Sequence variants of an antibody Fv against a Segatella copri NAD-dependent epimerase/dehydratase

Target, the NAD-dependent epimerase/dehydratase of Segatella copri: MLVSFGSYFEIGENSENRSFSENDLLLSMRRVPNAYCISKRLLSRYFSSVSDKASFLHFILPTIYSEYEDQNRLIPYMLRAIKNGEKLSFTSGEQVRQYLYVDEVPKIIEEAIDRHIPSGIYNIEGNETLSVKQIVCKLLEAYGIQPDVGMFGTAQRQDEGMKILRLDGSKLNSLIDHYCNHTILSVLGKYESFIRQT

Starting Fv: VH: EVQLLESGGGLVQPGGSLRLSCAASGFTFSDYTMSWVRQAPGKGLEWVSVINLDGDLTYYADSVKGRFTISRDNSKNTLYLQMNSLRAEDTAVYYCTTRKLRLYGPPKGYWGQGTLVTVSS VL: DIVMTQSPLSLPVTPGEPASISCRSSQSLLNFFGYQMLDWYLQKPGQSPQLLIYLASKRASGVPDRFSGSGSGTDFTLKISRVEAEDVGVYYCMQLLKYTRTFGQGTKLEIK

All structures and binding outcomes described here are predicted by computation, and none comes from an experiment.

(1) Changing heavy leucine 101 to serine gives a large predicted loss. (Numbering is sequential along each chain, and residues not marked heavy or light are the target's.) In CDR-H3, the leucine rests against Gly144 and Ile145 while its backbone hydrogen-bonds to that of Gln146. The serine variant cannot be placed reliably on the target, which suggests that this stretch needs a nonpolar partner. The starting Fv remains the parent sequence.

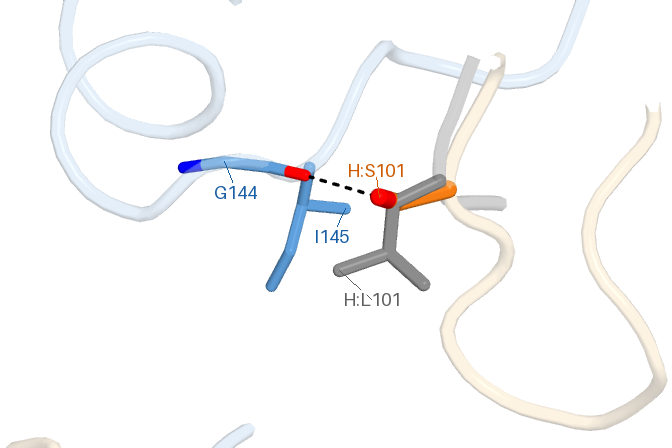
Heavy leucine 101 to serine near Gly144 and Ile145, with the old side chain in gray, the new one in orange and target residues in blue. Only one of the repeated predictions is pictured each time, with dashes for its possible hydrogen bonds; only those that persist from model to model count as bonds in the text.

(2) Heavy aspartate 31 to leucine leaves the ranking about the same. Either side chain at this CDR-H1 position only grazes Gln146, so trading a charge for a hydrocarbon probably alters little at the interface. The change is not kept.

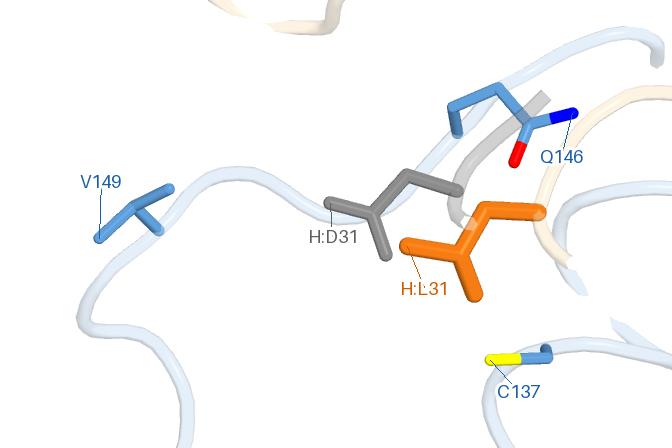
Heavy aspartate 31 to leucine, with target Cys137, Gln146 and Val149.

(3) A variant combining heavy tyrosine 32 to leucine, heavy threonine 33 to arginine and light leucine 97 to asparagine ranks far lower and is discarded. In the parent sequence, heavy Thr33 hydrogen-bonds to Gln146, while heavy Tyr32 and light Leu97 only brush Gln146 and Ala142, respectively. The variant yields no dependable model of the complex. A long arginine may not fit where threonine sits, but its effect cannot be separated from the others.

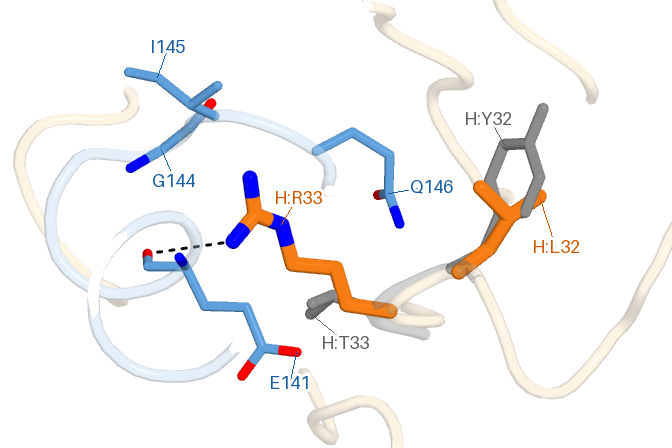
Heavy threonine 33 to arginine and tyrosine 32 to leucine, with target Glu141, Gly144, Ile145 and Gln146.

(4) Heavy aspartate 31 to asparagine comes out about level with the parent sequence, which is retained. The amide removes the charge while keeping the shape and the marginal contact with Gln146, again suggesting that this charge matters little.

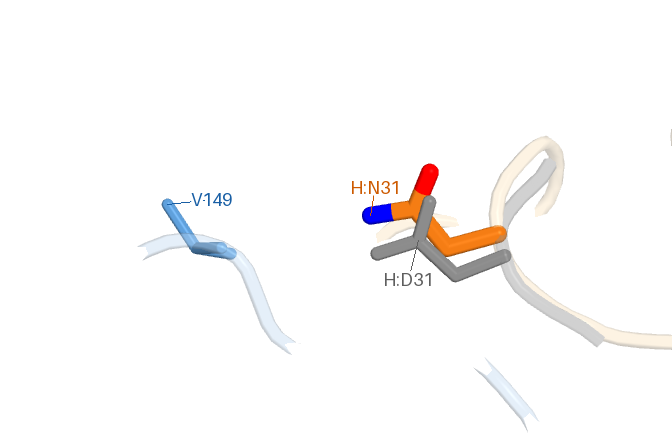
Heavy aspartate 31 to asparagine, with target Val149.

(5) With heavy asparagine 52 to serine, in CDR-H2, the design ranks higher. Asparagine lies just within reach of Lys138 and Glu141, and serine of Glu141 alone. Elsewhere, heavy Arg102 gains a salt bridge to Asp148. The smaller polar residue may help indirectly, by letting the loops settle differently on the target. This variant becomes the parent sequence.

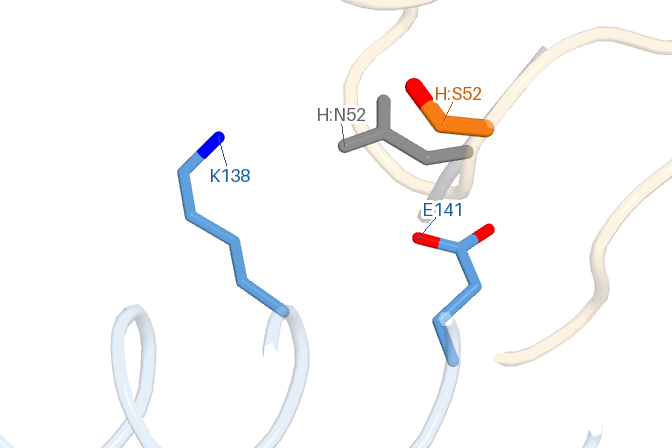
Heavy asparagine 52 to serine, with target Lys138 and Glu141.

(6) Heavy tyrosine 104 to histidine, light phenylalanine 33 to isoleucine and light tyrosine 35 to tryptophan together rank far worse and are dropped. Heavy Tyr104 lies against Lys87 and Asp148, with hydrogen bonds to Asp148 and the Leu88 backbone; histidine instead bonds to the Gly85 backbone. Light Ile33 keeps Ile82, Lys83 and Tyr143 but loses Leu79 and Ile145, while light Trp35 meets Ile145 as the tyrosine does. The heavy Arg102 salt bridge also disappears. Reduced aromatic coverage is a plausible cause, though no single change is isolated.

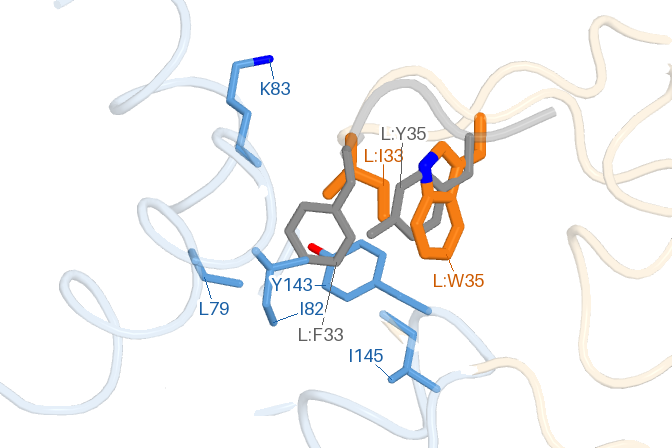
Light phenylalanine 33 to isoleucine and tyrosine 35 to tryptophan, with target Leu79, Ile82, Lys83, Tyr143 and Ile145.

(7) Heavy serine 52 to glycine comes out far behind in the prediction. The contacts do not explain this: both residues scarcely reach Glu141, and light Tyr99 even gains a hydrogen bond to the Ala142 backbone. Glycine may leave CDR-H2 too flexible. Serine stays.

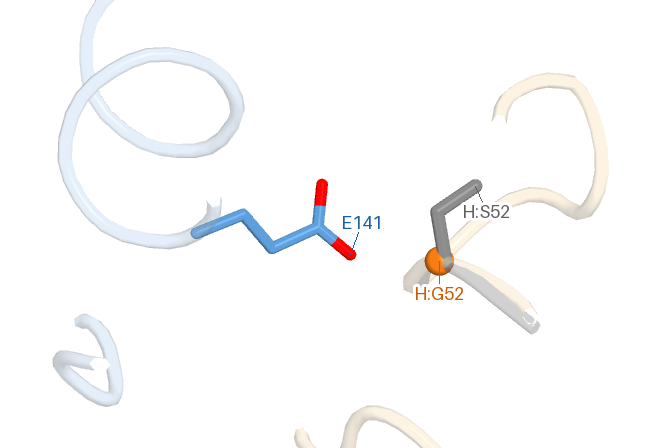
Heavy serine 52 to glycine, with target Glu141.

(8) In CDR-H3, heavy leucine 101 to valine, leucine 103 to isoleucine and tyrosine 104 to asparagine produce a large predicted loss. Heavy Val101 preserves the backbone pairing with Gln146 but no longer covers Gly144. Heavy Ile103 adds Met151 to the existing contacts with Ile82 and Ile145. Heavy Asn104 retains only its backbone hydrogen bond to Asp148, giving up the ring's packing and the bond to Leu88. Those losses may be responsible, as may the strain of β-branched residues in the loop. None of the changes is kept.

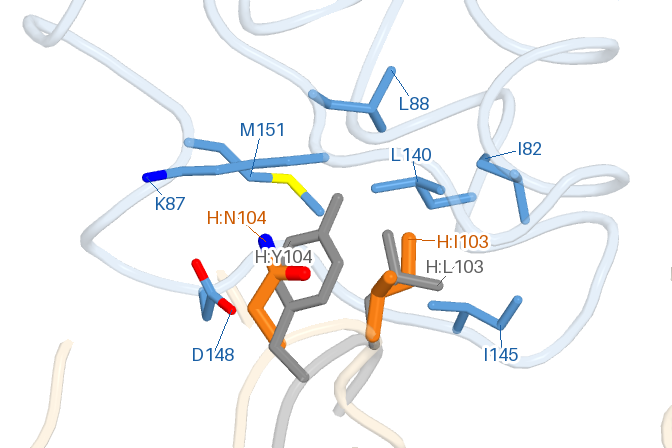
Heavy leucine 103 to isoleucine and tyrosine 104 to asparagine, with target Ile82, Lys87, Leu88, Ile145, Asp148 and Met151.

(9) Heavy leucine 103 to tyrosine ranks far lower. Like leucine, the tyrosine touches Ile82 and Ile145, and it adds Leu88, Met151 and a hydrogen bond to the Glu86 backbone. These extra contacts do not account for the outcome; perhaps the rigid, polar-tipped ring sits poorly in this nonpolar patch. The parent sequence keeps leucine.

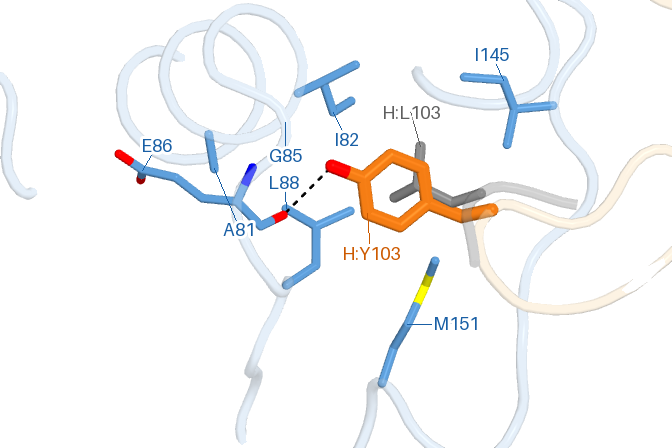
Heavy leucine 103 to tyrosine, with target Ile82, Glu86, Leu88, Ile145 and Met151.

(10) The combination of heavy tyrosine 32 to proline, leucine 53 to methionine and leucine 101 to tyrosine ranks far worse and is set aside. Heavy Pro32 trades a glancing contact with Gln146 for one with Glu141. Heavy Met53 and Tyr101 maintain their packing but lose backbone hydrogen bonds to Glu141 and Gln146, respectively. Bonds from heavy Tyr104 to Asp148 and light Tyr99 to Glu141 also go, heavy Leu103 leaves Ile82, and heavy Asp56 approaches the like-charged Glu128. Such widespread disruption suggests that the whole Fv shifts.

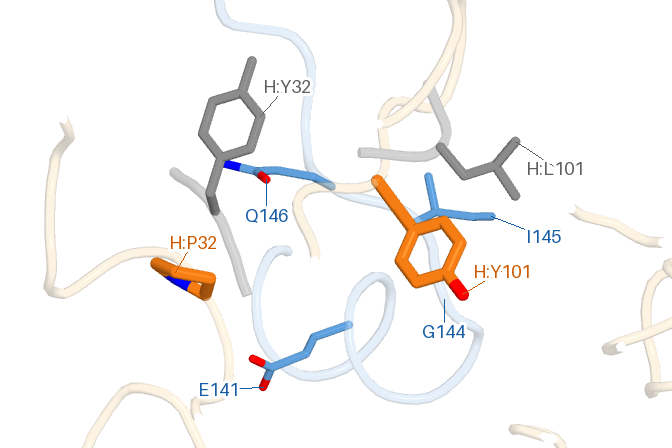
Heavy leucine 101 to tyrosine and tyrosine 32 to proline, with target Glu141, Gly144, Ile145 and Gln146.

(11) Heavy aspartate 56 to tyrosine, with light methionine 37 to glutamate and light tyrosine 99 to asparagine, falls far behind in the prediction. No reliable binding arrangement emerges. In the parent sequence, heavy Asp56 forms a salt bridge with Lys138, light Met37 skirts Tyr143 and Gly144, and light Tyr99 covers Glu141 and Ala142 while bonding to the Glu141 backbone. Removing the ion pair, removing the ring or burying a new charge could each contribute. The variant is discarded.

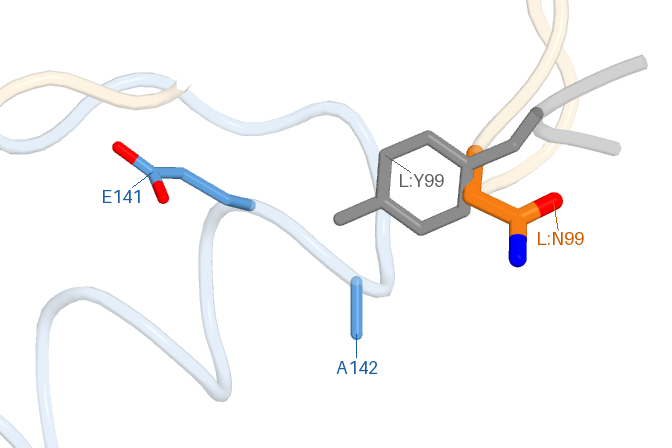
Light tyrosine 99 to asparagine, with target Glu141 and Ala142.

(12) Heavy aspartate 31 to valine, leucine 53 to phenylalanine and lysine 100 to glutamine together give a predicted gain. Heavy Val31 now meets Pro147, and heavy Phe53 adds Lys138 to the contacts with Cys137 and Glu141. Heavy Gln100 reaches Ile145 as well as Gln146, and its hydrogen bond moves from the backbone of Pro147 to that of Gln146. Heavy Tyr32 settles against Gln146, heavy Leu101 gains a backbone pairing with Gly144, and light Tyr99 bonds to the Glu141 side chain instead of its backbone. A closer fit along this segment may explain the gain, which belongs to the set. All three changes are carried forward.

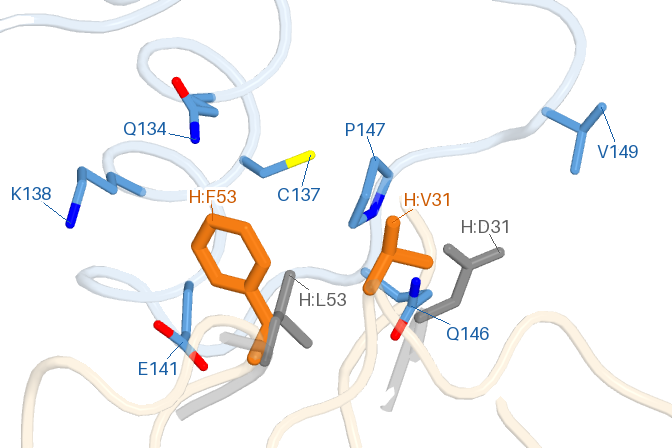
Heavy leucine 53 to phenylalanine and aspartate 31 to valine, with target Cys137, Lys138, Glu141, Gln146 and Pro147.

(13) Heavy threonine 33 to leucine comes out ahead in the prediction. Threonine, in this parent sequence, both touches and hydrogen-bonds to Glu141, whereas leucine only packs there. Heavy Phe53 stops packing against Glu141, heavy Gln100 and light Met37 close onto Gly144, and the heavy Gln100 hydrogen bond shifts to the Ile145 backbone. Snugger packing nearby appears to outweigh the lost polar contact. Leucine joins the parent sequence.

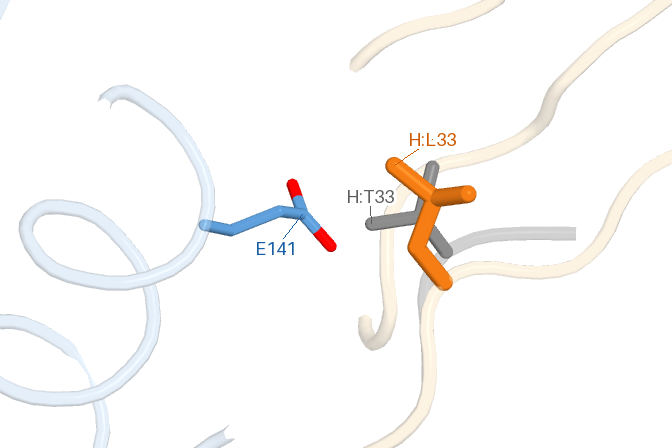
Heavy threonine 33 to leucine, with target Glu141.

(14) A variant with heavy tyrosine 32 to glutamate, heavy phenylalanine 53 to histidine and light methionine 37 to asparagine ranks lower and is not kept. Heavy Glu32 and His53 add hydrogen bonds to Gln146 and Glu141, respectively, and some packing is gained elsewhere. However, light Asn37 makes no stable contact, heavy Gln100 loses Gly144 and its bond to Ile145, and heavy Val31 loses a backbone bond to Gln146. The new polar bonds, which must compete with water, may not repay the looser fit around Gly144.

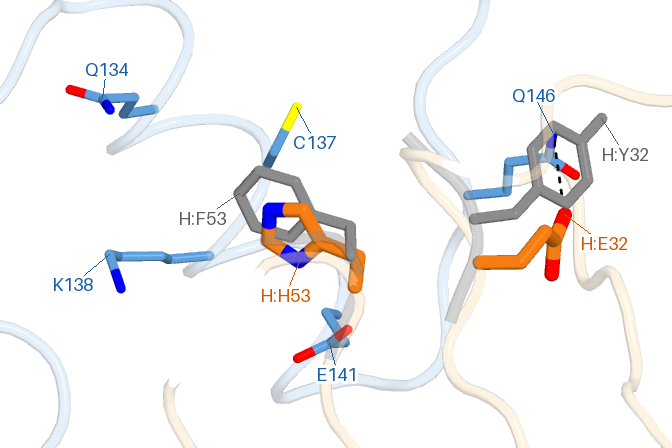
Heavy phenylalanine 53 to histidine and tyrosine 32 to glutamate, with target Cys137, Lys138, Glu141 and Gln146.

(15) Reverting heavy phenylalanine 53 to leucine is a predicted loss. The backbone hydrogen bond to Glu141 survives, but leucine lies against Glu141 and Pro147 rather than Cys137 and Lys138. Heavy Gln100 and light Met37 also lose their packing with Gly144. This single change shows that the prediction prefers phenylalanine in this background, perhaps because its broad face covers the cysteine and the aliphatic part of the lysine. Phenylalanine stays.

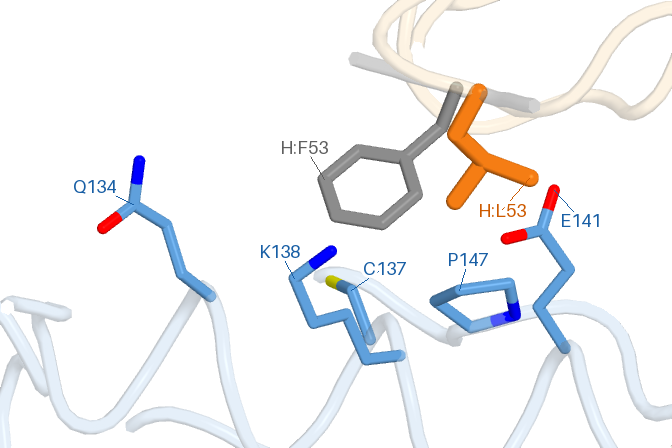
Heavy phenylalanine 53 to leucine, with target Cys137, Lys138, Glu141 and Pro147.

(16) Heavy valine 31 to isoleucine, heavy tyrosine 32 to alanine and light phenylalanine 33 to tyrosine rank far worse and are dropped. Heavy Ile31 reaches Pro147 and Val149 but lacks the backbone bond to Gln146, which heavy Ala32 hardly contacts. Light Tyr33 loses Leu79 and Ile145, possibly because its hydroxyl is ill suited to that nonpolar surface. Heavy Gln100 loses its Gly144 packing and Ile145 bond, and heavy Leu103 leaves Ile82. The outcome cannot be assigned to one change.

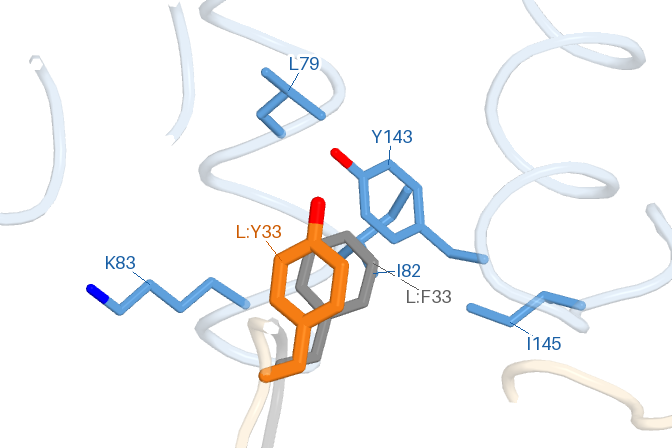
Light phenylalanine 33 to tyrosine, with target Leu79, Ile82, Lys83, Tyr143 and Ile145.

The best design overall is variant 13, which ranks far higher than the starting Fv and has a confidently predicted interface. It differs from the start by heavy Val31, Leu33, Ser52, Phe53 and Gln100.

Final Fv: VH: EVQLLESGGGLVQPGGSLRLSCAASGFTFSVYLMSWVRQAPGKGLEWVSVISFDGDLTYYADSVKGRFTISRDNSKNTLYLQMNSLRAEDTAVYYCTTRQLRLYGPPKGYWGQGTLVTVSS VL: DIVMTQSPLSLPVTPGEPASISCRSSQSLLNFFGYQMLDWYLQKPGQSPQLLIYLASKRASGVPDRFSGSGSGTDFTLKISRVEAEDVGVYYCMQLLKYTRTFGQGTKLEIK

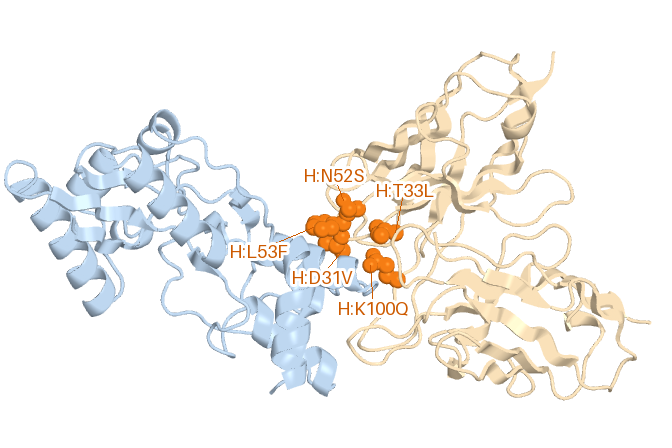
The final complex, with the target in pale blue, the Fv in pale orange and side chains that differ from the start as orange spheres.

The predictions favor a binder that follows the target from Cys137 to Gln146 with close packing and backbone hydrogen bonds. Heavy Leu101 and Gln100 line Gly144 to Gln146, flanked by heavy Val31 and Tyr32 and light Met37. Heavy Phe53 covers Cys137 and Lys138, the acidic heavy Asp54 and Asp56 pair with Lys138, and heavy Leu33 and light Tyr99 meet Glu141. The nonpolar patch around Ile82 and Ile145 takes heavy Leu103 and light Phe33. Further aromatic rings border it, with heavy Tyr104 at Lys87 and Met151, and light Phe32 at Lys83, Glu192, Ile195 and Arg196.

Single changes give the clearest guidance: in the heavy chain, the predictions favor leucine at 33, 101 and 103, serine at 52 and phenylalanine at 53, while position 31 tolerates several side chains. They disfavor heavy Gly52, Ser101 and Tyr103. Replacing heavy Tyr32 or Tyr104, or light Phe33, Met37 or Tyr99, also looks unfavorable, although that evidence comes only from combined changes. Added contacts or hydrogen bonds do not by themselves raise predicted binding, and this surface appears to reward side chains that preserve the fit of their neighbors.